# Reading a Binder Interface on a VCBS Repeat-Containing Protein

The surface to be covered here is a mixed one. Strands supply exposed backbone and greasy side chains, including phenylalanine, proline and tryptophan. Loops add glycines and a histidine, and the end of a short helix lies at one side. A binder therefore meets both nonpolar patches and polar backbone groups that can take part in hydrogen bonds.

The target is a VCBS repeat-containing protein from Hydrogenophaga, and the sequence shown may be only one domain of it. The binder is a small helical protein. Every structure and every binding outcome below is a computer prediction, and none has been measured at the bench.

Target sequence: MNARSCWLALGCLVAAAAVWAQPAAGPRLLFAGVAERLPTADQQAIFRLLDYRVAPGGKALVAPDCGEIAHETQVLDLNSDGVPEVLVIAGNGCTSGHTGSSVFLFVKNAQGRYTQQLGFPGASVTPLPTRSQGWQDLRIGTAGFCEPVWAWKGAAYDLQCSVETQRRGCQGLGPVKLCRR

Starting binder sequence: NFNILVKEFAKELKKSSLKDAYKKFLEFMKIYKEEVKKEKLDGKDLKKLYQAFYFIYIYFYSKKR

Predicted starting complex, target first:
Amino acid sequence: MNARSCWLALGCLVAAAAVWAQPAAGPRLLFAGVAERLPTADQQAIFRLLDYRVAPGGKALVAPDCGEIAHETQVLDLNSDGVPEVLVIAGNGCTSGHTGSSVFLFVKNAQGRYTQQLGFPGASVTPLPTRSQGWQDLRIGTAGFCEPVWAWKGAAYDLQCSVETQRRGCQGLGPVKLCRR
Amino acid sequence: NFNILVKEFAKELKKSSLKDAYKKFLEFMKIYKEEVKKEKLDGKDLKKLYQAFYFIYIYFYSKKR
């Protein structure tokens, strides 16, 4: 009785398992720590609006041509209507320059779909206690001492004014309007 | 001097799409950094020029989108 075991079948199964990428890893990485705050379908939709991919090994997000990025995702309610807004601070020096990241804001429209409201270089977003048309004003962190404030203008956030985080922090920066106090 | 670079950047943005303007912002920041190194200019002006380019870009972003 020869020991002619069919060992070739086991090898084929292992190779087939290695072919399956993890496309769902992107939304999971992006919403890690806040996944229960938003339906899975909305997480997937928001990830598709960003230009990021999953690194080999499935443990990090990468930007095309810029490598691995850091991110922070927050689920907020900026207008107190019970429908979440989603804020993503993400990137690196390659994607975003000296701010080290970009800021992205996603707002659910009347059709129930998230759209991108903001997407530009910025180090942070601080919702302020002040409001415009029911929406919290947003202060954007920069690589300097002059920080723009965005306010809701009926259909979208728009640039309202800037605050100085240091004396004369906005001086000499061209058409910068200081926020009133 | 650096006022010329600021004016050149603003001129380039006026003719740009929003996507191209983002790339131009990043490119101008790289050029400025290299010019400061070559000329041994005061590093205090580096932060101010970054802020000048940044505010030109975000005003453009606000108007175009």

In the starting model, helices 2 and 3 of the binder make the interface. Helix 3 does most of the work: its Tyr54 and Tyr61 reach the target's strand around Gly119 to Pro121, while its Gln51 and Phe55 face the target's Thr142 to Pro148 region and Leu173. Helix 2 adds Tyr22, Phe25 and Leu26 near the target's Thr95 and Pro121.

Each step tries one or more edits on the parent sequence, meaning the best design so far. An edit is carried forward only if computed binding improves.

## Step 1: Y61V

Can a small aliphatic side chain replace the tyrosine near the end of helix 3? The binder's Tyr61 hydrogen-bonds to the backbone of the target's Gly119 and packs against Gly119, Phe120 and Trp150.

Result: computed binding goes down by a large margin, and the parent sequence stays as it was. Val61 has no lasting contact with the target. Valine is probably too small to fill the space, and it has no polar group to replace the lost hydrogen bond.

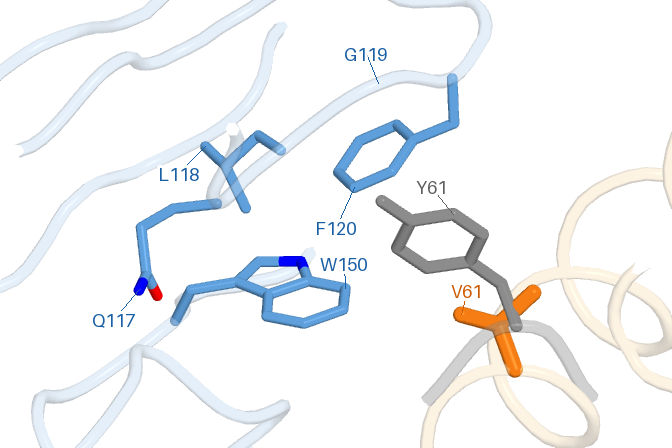
Y61V beside the target's Gln117, Leu118, Gly119, Phe120 and Trp150, with the old side chain in gray, the new one in orange and the target's residues in blue. The close-ups each come from a single predicted structure, whose polar contacts are dashed; some don't hold up in repeat predictions, and the text doesn't count them.

## Step 2: K33M, Y61K and S62T

What if position 61 becomes a long, charged chain while two other positions change too? In the parent sequence, Lys33 on helix 2 has no lasting contact. Tyr61 makes the contacts described above, and its neighbor Ser62 packs on the target's Trp150 and hydrogen-bonds to Asp158.

Result: there is a large drop in computed binding, so none of the three edits is kept. The model does not settle on a reliable placement for this variant, so its new contacts cannot be described. Losing the aromatic ring at 61 is a likely contributor, but the edits are not separated.

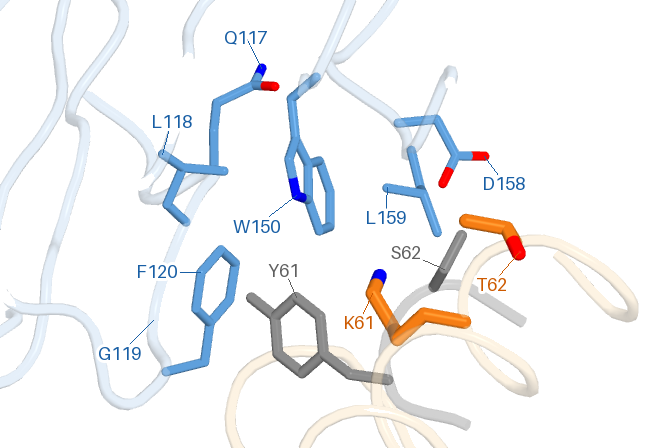
Y61K and S62T near the target's Gln117, Leu118, Gly119, Phe120, Trp150, Asp158 and Leu159.

## Step 3: Q51D

Does a shorter, negatively charged side chain suit the middle of helix 3? The binder's Gln51 hydrogen-bonds to the target's Thr142 and packs on Gly144 and Leu173.

Result: computed binding goes up, and Q51D joins the parent sequence. Asp51 now hydrogen-bonds to the backbone of the target's Phe145 and Cys146, and packs on Gly144, Phe145, Cys146 and Leu173. The likely reason is that a compact, charged carboxylate suits these backbone groups better than a neutral amide does.

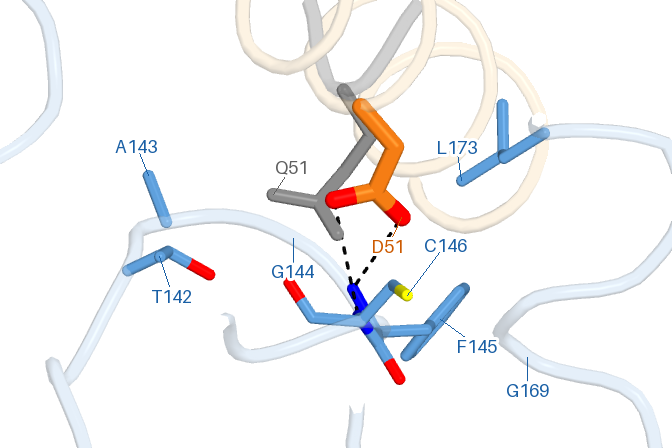
Q51D facing the target's Thr142, Ala143, Gly144, Phe145, Cys146, Gly169 and Leu173.

## Step 4: Y54I, Y57F and R65Y

How much do two tyrosines and the terminal arginine matter when all three change together? Tyr54 hydrogen-bonds to the backbone of the target's Pro121 and packs on Pro121, Thr142 and Pro148. Tyr57 only grazes Gly119, Phe120 and Pro121. Arg65 hydrogen-bonds to the backbone of Gln117 and Tyr157.

Result: computed binding falls heavily, and the parent sequence is unchanged. No dependable pose emerges, so there are no new contacts to read. The three edits remove several polar groups at once, and this step cannot say which loss matters most.

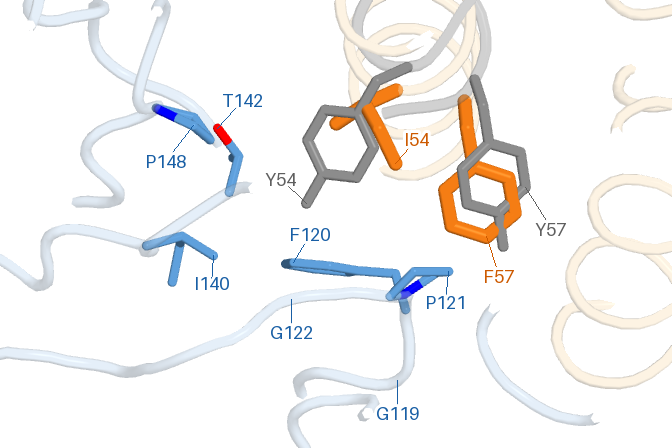
Y54I and Y57F with the target's Gly119, Phe120, Pro121, Gly122, Ile140, Thr142 and Pro148.

## Step 5: Y22L

Should the helix 2 residue beside Pro121 be polar and aromatic, or simply greasy? Tyr22 hydrogen-bonds to the backbone of the target's Thr95 and to Ser102, and it packs on Pro121.

Result: the prediction improves, with computed binding going up, and Y22L is carried forward. Leu22 keeps the packing on Pro121 but makes neither hydrogen bond, so the contact list does not explain the gain. One possibility is that a smaller, wholly nonpolar side chain suits the proline without having to bury a hydroxyl.

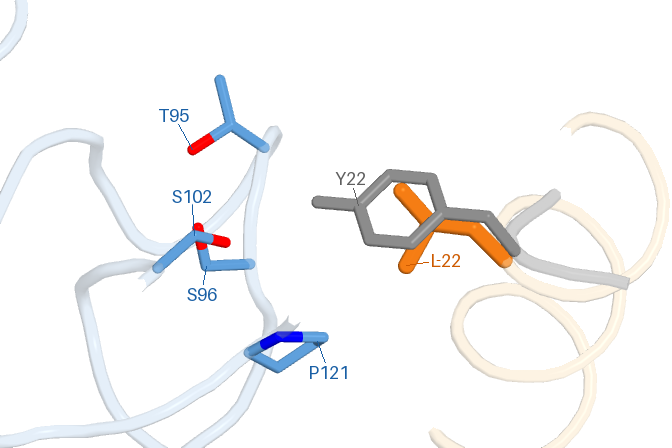
Y22L near the target's Thr95, Ser96, Ser102 and Pro121.

## Step 6: F55Y

What does one added hydroxyl do on the aromatic ring at position 55? Phe55, on helix 3, packs on the target's Cys146, Pro148, Ser162 and Leu173.

Result: computed binding stays about level, so Phe55 remains in the parent sequence. Tyr55 hydrogen-bonds to the backbone of Cys146 and to Ser162, and packs on Cys146, Pro148, Leu173 and Val176. Elsewhere, the binder's Tyr59 loses Pro175 and its Ser62 loses Trp150, which may offset the new hydrogen bonds.

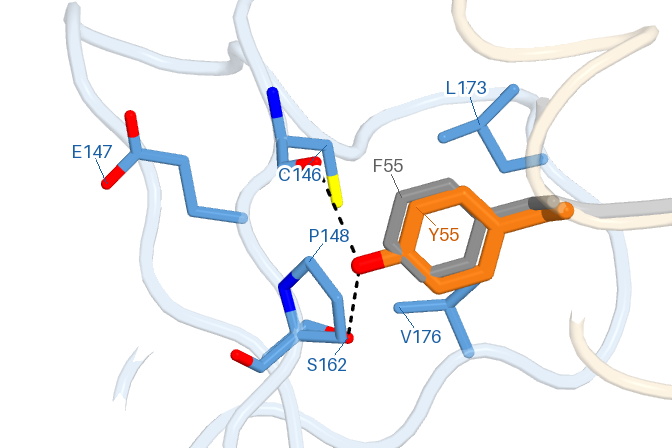
F55Y beside the target's Cys146, Glu147, Pro148, Ser162, Leu173 and Val176.

## Step 7: K44E

Does the sign of the charge matter at the start of helix 3? Lys44 packs on the target's Phe145.

Result: there is little change in computed binding, and the edit is not adopted. Glu44 still packs on Phe145 and gains a hydrogen bond to the target's Gln166. Both side chains are long enough to lie against the phenylalanine, which probably matters more here than their charge.

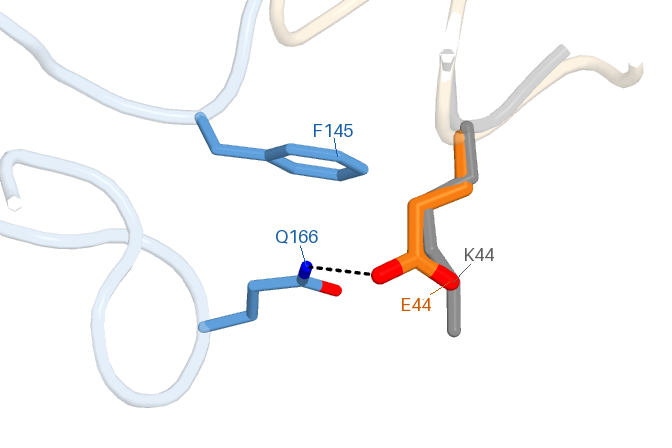
K44E near the target's Phe145 and Gln166.

## Step 8: D51F

Would a large aromatic ring do better than the aspartate at 51? Asp51 packs on the target's Gly144, Phe145, Cys146 and Leu173, and hydrogen-bonds to the backbone of Phe145 and Cys146.

Result: computed binding goes down, and Asp51 stays. Phe51 packs on Thr142, Ala143, Gly144 and Leu173 but makes no hydrogen bond. A nonpolar ring cannot satisfy the backbone groups that the aspartate reaches, which is the likely cost.

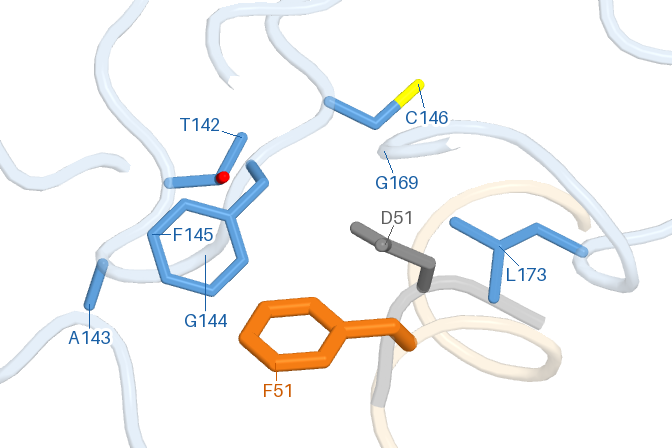
D51F with the target's Thr142, Ala143, Gly144, Phe145, Cys146, Gly169 and Leu173.

## Step 9: A52K

Is there something to gain from a longer side chain at position 52? Ala52 makes only a glancing contact with the target's Leu173.

Result: computed binding hardly moves, and the parent sequence keeps Ala52. Lys52 packs more firmly on Leu173. The contact is probably worth little because the chain is flexible and its charge has no partner in the model.

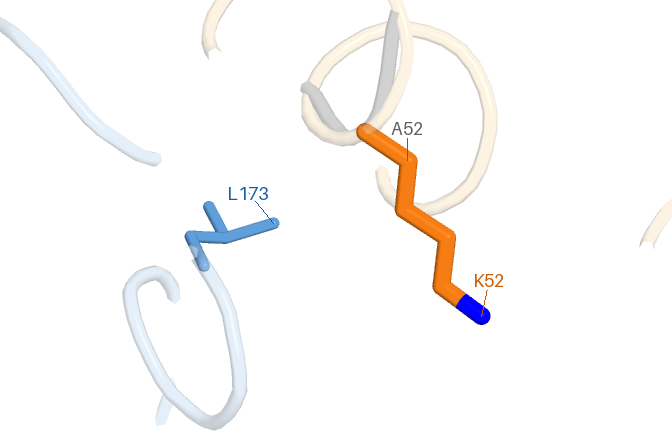
A52K beside the target's Leu173.

## Step 10: Y59H

Can a smaller aromatic ring stand in for Tyr59? This helix 3 residue packs on the target's Pro175.

Result: the computed outcome is about the same, and Y59H is not carried forward. His59 packs on Leu159 instead of Pro175. One modest nonpolar contact replaces another, which fits the flat result.

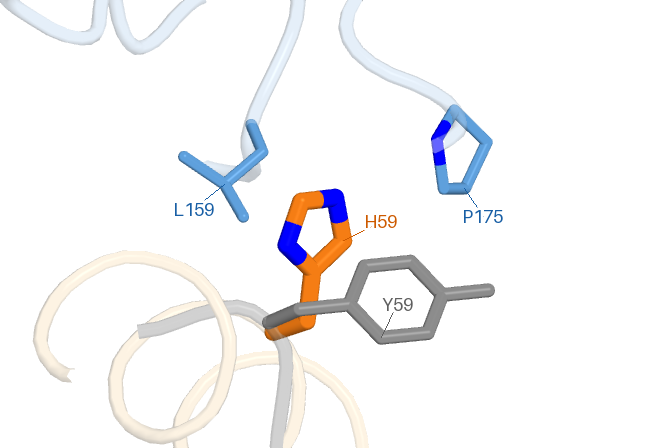
Y59H near the target's Leu159 and Pro175.

## Step 11: Y50F

Does the hydroxyl of Tyr50 earn its place? In the parent sequence, this helix 3 residue packs on the target's His98 and Ala143, with no hydrogen bond to either.

Result: no real shift in computed binding appears, and Tyr50 stays. Phe50 packs on His98, Thr99, Thr142 and Ala143. The aromatic ring probably supplies most of what this position offers, since removing the hydroxyl costs little.

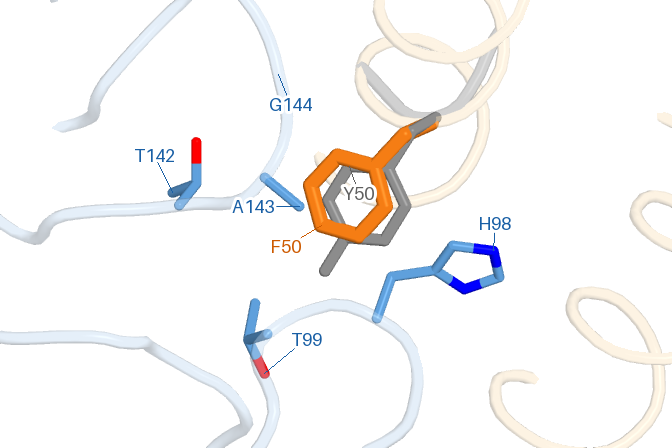
Y50F with the target's His98, Thr99, Thr142, Ala143 and Gly144.

## Step 12: D51E

If the negative charge at 51 is kept, can the side chain be longer? Asp51 still makes its paired hydrogen bonds to the backbone of the target's Phe145 and Cys146, along with its packing in that region.

Result: down goes computed binding, and the edit is dropped. Glu51 keeps the hydrogen bond to the backbone of Phe145 but loses the one to Cys146, and packs only on Gly144 and Leu173. Charge alone seems not to be enough: the extra length probably fits this spot less well.

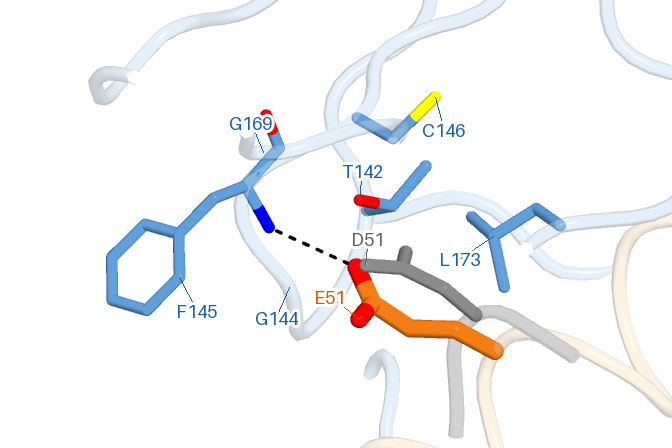
D51E facing the target's Thr142, Gly144, Phe145, Cys146, Gly169 and Leu173.

## Step 13: Y59W

What does a larger aromatic ring bring to position 59? Tyr59 packs on the target's Pro175.

Result: computed binding is essentially unchanged, so Tyr59 is retained. Trp59 packs on Pro175 and also on Val176. The added nonpolar contact appears too minor to register.

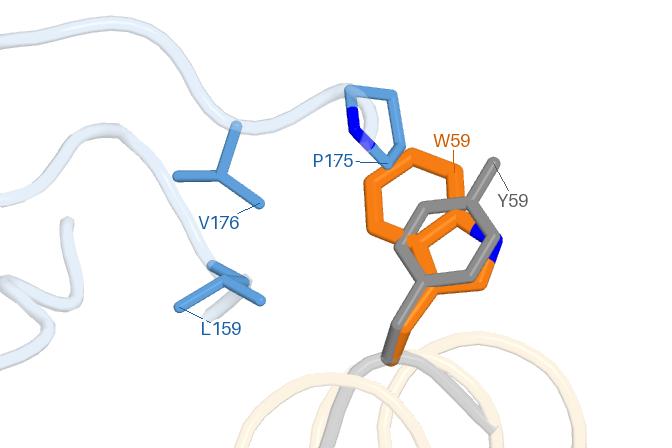
Y59W beside the target's Leu159, Pro175 and Val176.

## Step 14: K40G, K47I and Y61W

Can tryptophan take over at 61 while two lysines are also replaced? Lys40, in a loop, has no lasting contact. Lys47 packs on the target's Gly144 and Phe145. Tyr61 packs on Gly119, Phe120 and Trp150, and hydrogen-bonds to the backbone of Gly119.

Result: computed binding holds roughly steady, and none of the three edits is adopted. Gly40 still touches nothing lasting, and Ile47 keeps both of Lys47's contacts. Trp61 keeps all of the tyrosine's contacts and adds Leu118. Tryptophan is likewise a large aromatic with a polar group, which probably explains the similar contacts, though opposing effects among the edits could be hidden.

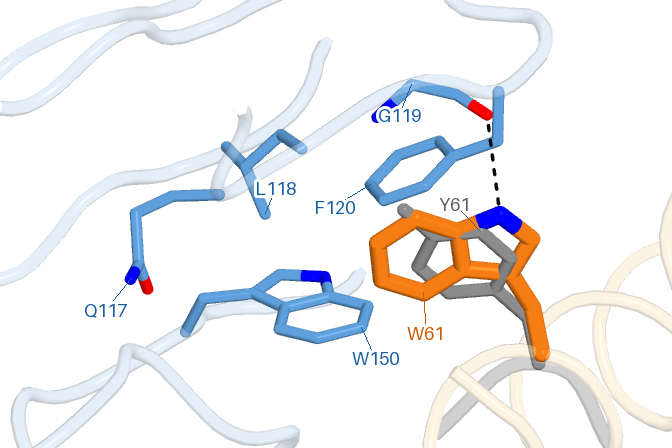
Y61W near the target's Gln117, Leu118, Gly119, Phe120 and Trp150.

## Step 15: L22F, F25L and R65F

What happens when the greasy residues of helix 2 are reshaped and the terminal arginine becomes aromatic? Leu22 and Phe25 both pack on the target's Pro121, and Arg65 hydrogen-bonds to the backbone of Tyr157.

Result: computed binding drops steeply, and the parent sequence stands. Phe22 packs on Thr95 and Pro121, Leu25 only brushes Pro121, and Phe65 has no lasting contact. Phenylalanine cannot replace arginine's hydrogen bond, a plausible part of the loss, but the step does not isolate any one edit.

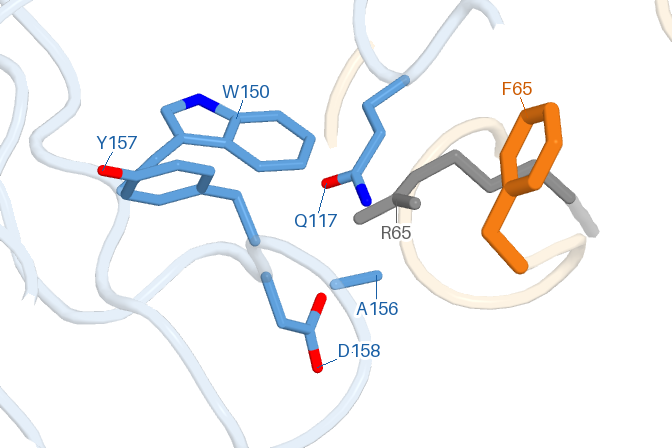
R65F with the target's Gln117, Trp150, Ala156, Tyr157 and Asp158.

## Step 16: Y54I

What does Y54I do by itself? Tyr54 hydrogen-bonds to the backbone of the target's Pro121 and packs on Pro121, Thr142 and Pro148.

Result: computed binding goes down by a wide margin, and Tyr54 stays. Ile54 packs on Pro121 alone. Isoleucine lacks both the aromatic ring and the hydroxyl, which likely accounts for the lost contacts. This single edit also suggests that Y54I contributed to the fall in Step 4.

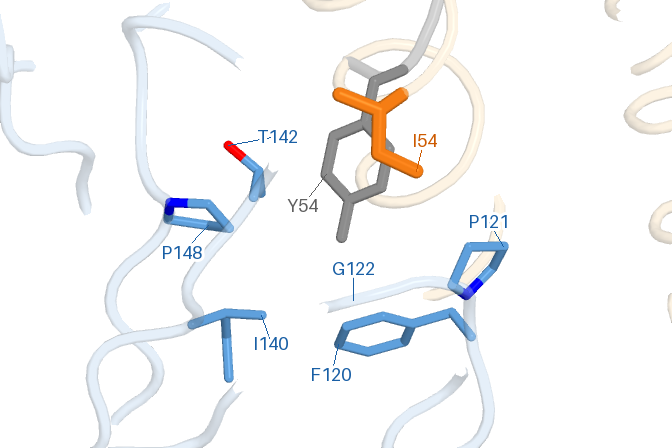
Y54I beside the target's Phe120, Pro121, Gly122, Ile140, Thr142 and Pro148.

## Step 17: M29I, Y32A and F55Y

Do two changes on helix 2 alter the picture when F55Y comes along with them? Met29 and Tyr32 have no lasting contact with the target, while Phe55 packs on Cys146, Pro148, Ser162 and Leu173.

Result: computed binding goes up, and all three edits enter the parent sequence. Ile29 now packs on the target's His98, as does the binder's Leu46, while Ala32 touches nothing lasting. Tyr55 makes the same hydrogen bonds as in Step 6. Since F55Y alone made little difference there, the gain probably depends on the helix 2 edits or on the combination, but it cannot be assigned more closely.

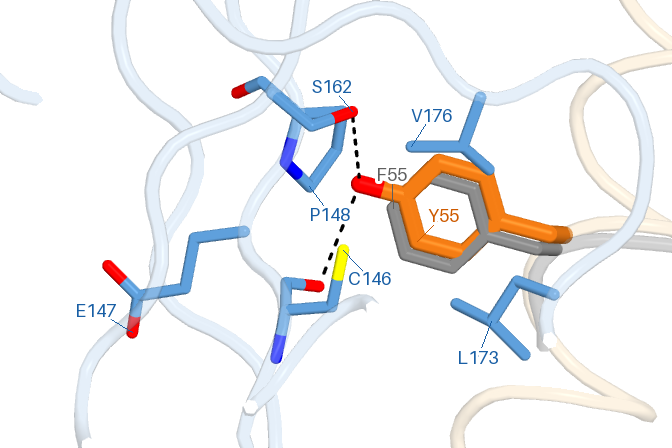
F55Y near the target's Cys146, Glu147, Pro148, Ser162, Leu173 and Val176.

## Step 18: F25L, I29K and A52F

Can a charged residue at 29 work alongside a smaller residue at 25 and a larger one at 52? Phe25 packs on the target's Pro121, Ile29 packs on His98, and Ala52 just touches Leu173.

Result: computed binding goes down, and the parent sequence is left alone. Lys29 packs on His98 and hydrogen-bonds to it, and Phe52 packs on Gly172 and Leu173, but Leu25 barely reaches Pro121. The smaller side chain at 25 may be part of the cost, though the edits are not tested apart.

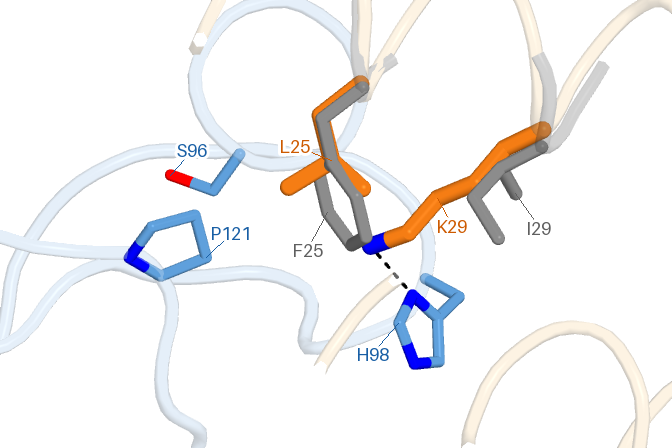
F25L and I29K with the target's Ser96, His98 and Pro121.

## The final design

The best design is the parent sequence left after Step 17. It carries Y22L, M29I, Y32A, Q51D and F55Y, and its computed binding is far better than that of the starting sequence.

Final binder sequence: NFNILVKEFAKELKKSSLKDALKKFLEFIKIAKEEVKKEKLDGKDLKKLYDAFYYIYIYFYSKKR

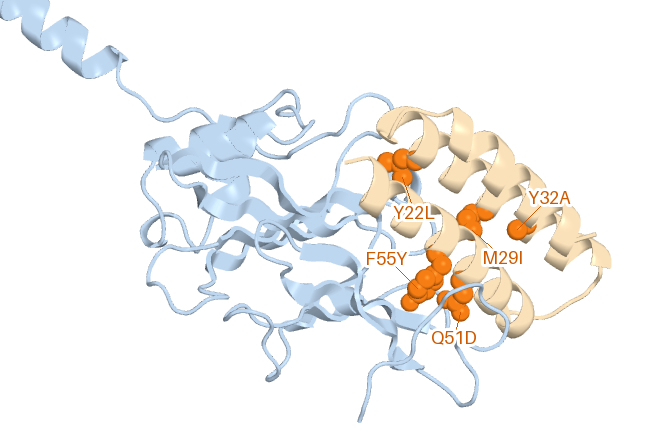
The whole final complex, with the target in pale blue, the binder in pale orange and the side chains that differ from the start shown as orange spheres.

## What this target wants from a binder

The predictions favor a helix 3 that combines aromatic rings with well-placed polar groups. Position 54 wants tyrosine, to pack around the target's Pro121 and hydrogen-bond to its backbone; isoleucine fares much worse. Position 61 wants a large aromatic that can also hydrogen-bond to the backbone of Gly119. Tyrosine does this, and tryptophan seems able to, though it was tried only alongside other edits. Valine should be avoided there, and lysine looks doubtful.

Position 51 wants a side chain that is both short and negatively charged. Aspartate outperforms glutamine, glutamate and phenylalanine in the predictions, so neither charge nor bulk is enough alone. Position 55 accepts phenylalanine or tyrosine against the target's Cys146, Pro148 and Leu173.

On helix 2, leucine at 22 is favored over tyrosine beside Pro121, even though it makes fewer hydrogen bonds. Phenylalanine at 25 and isoleucine at 29 look sensible next to Pro121 and His98, but the evidence comes from grouped edits. The same caution applies to arginine at 65, which reaches the target's backbone and Asp158: both replacements came in groups that lost heavily.

Positions 44, 50, 52 and 59 tolerate the single edits tried, so they offer room to adjust other properties. The broader lesson is to protect the central tyrosines and the aspartate first, and not to assume that an added contact will bring better predicted binding.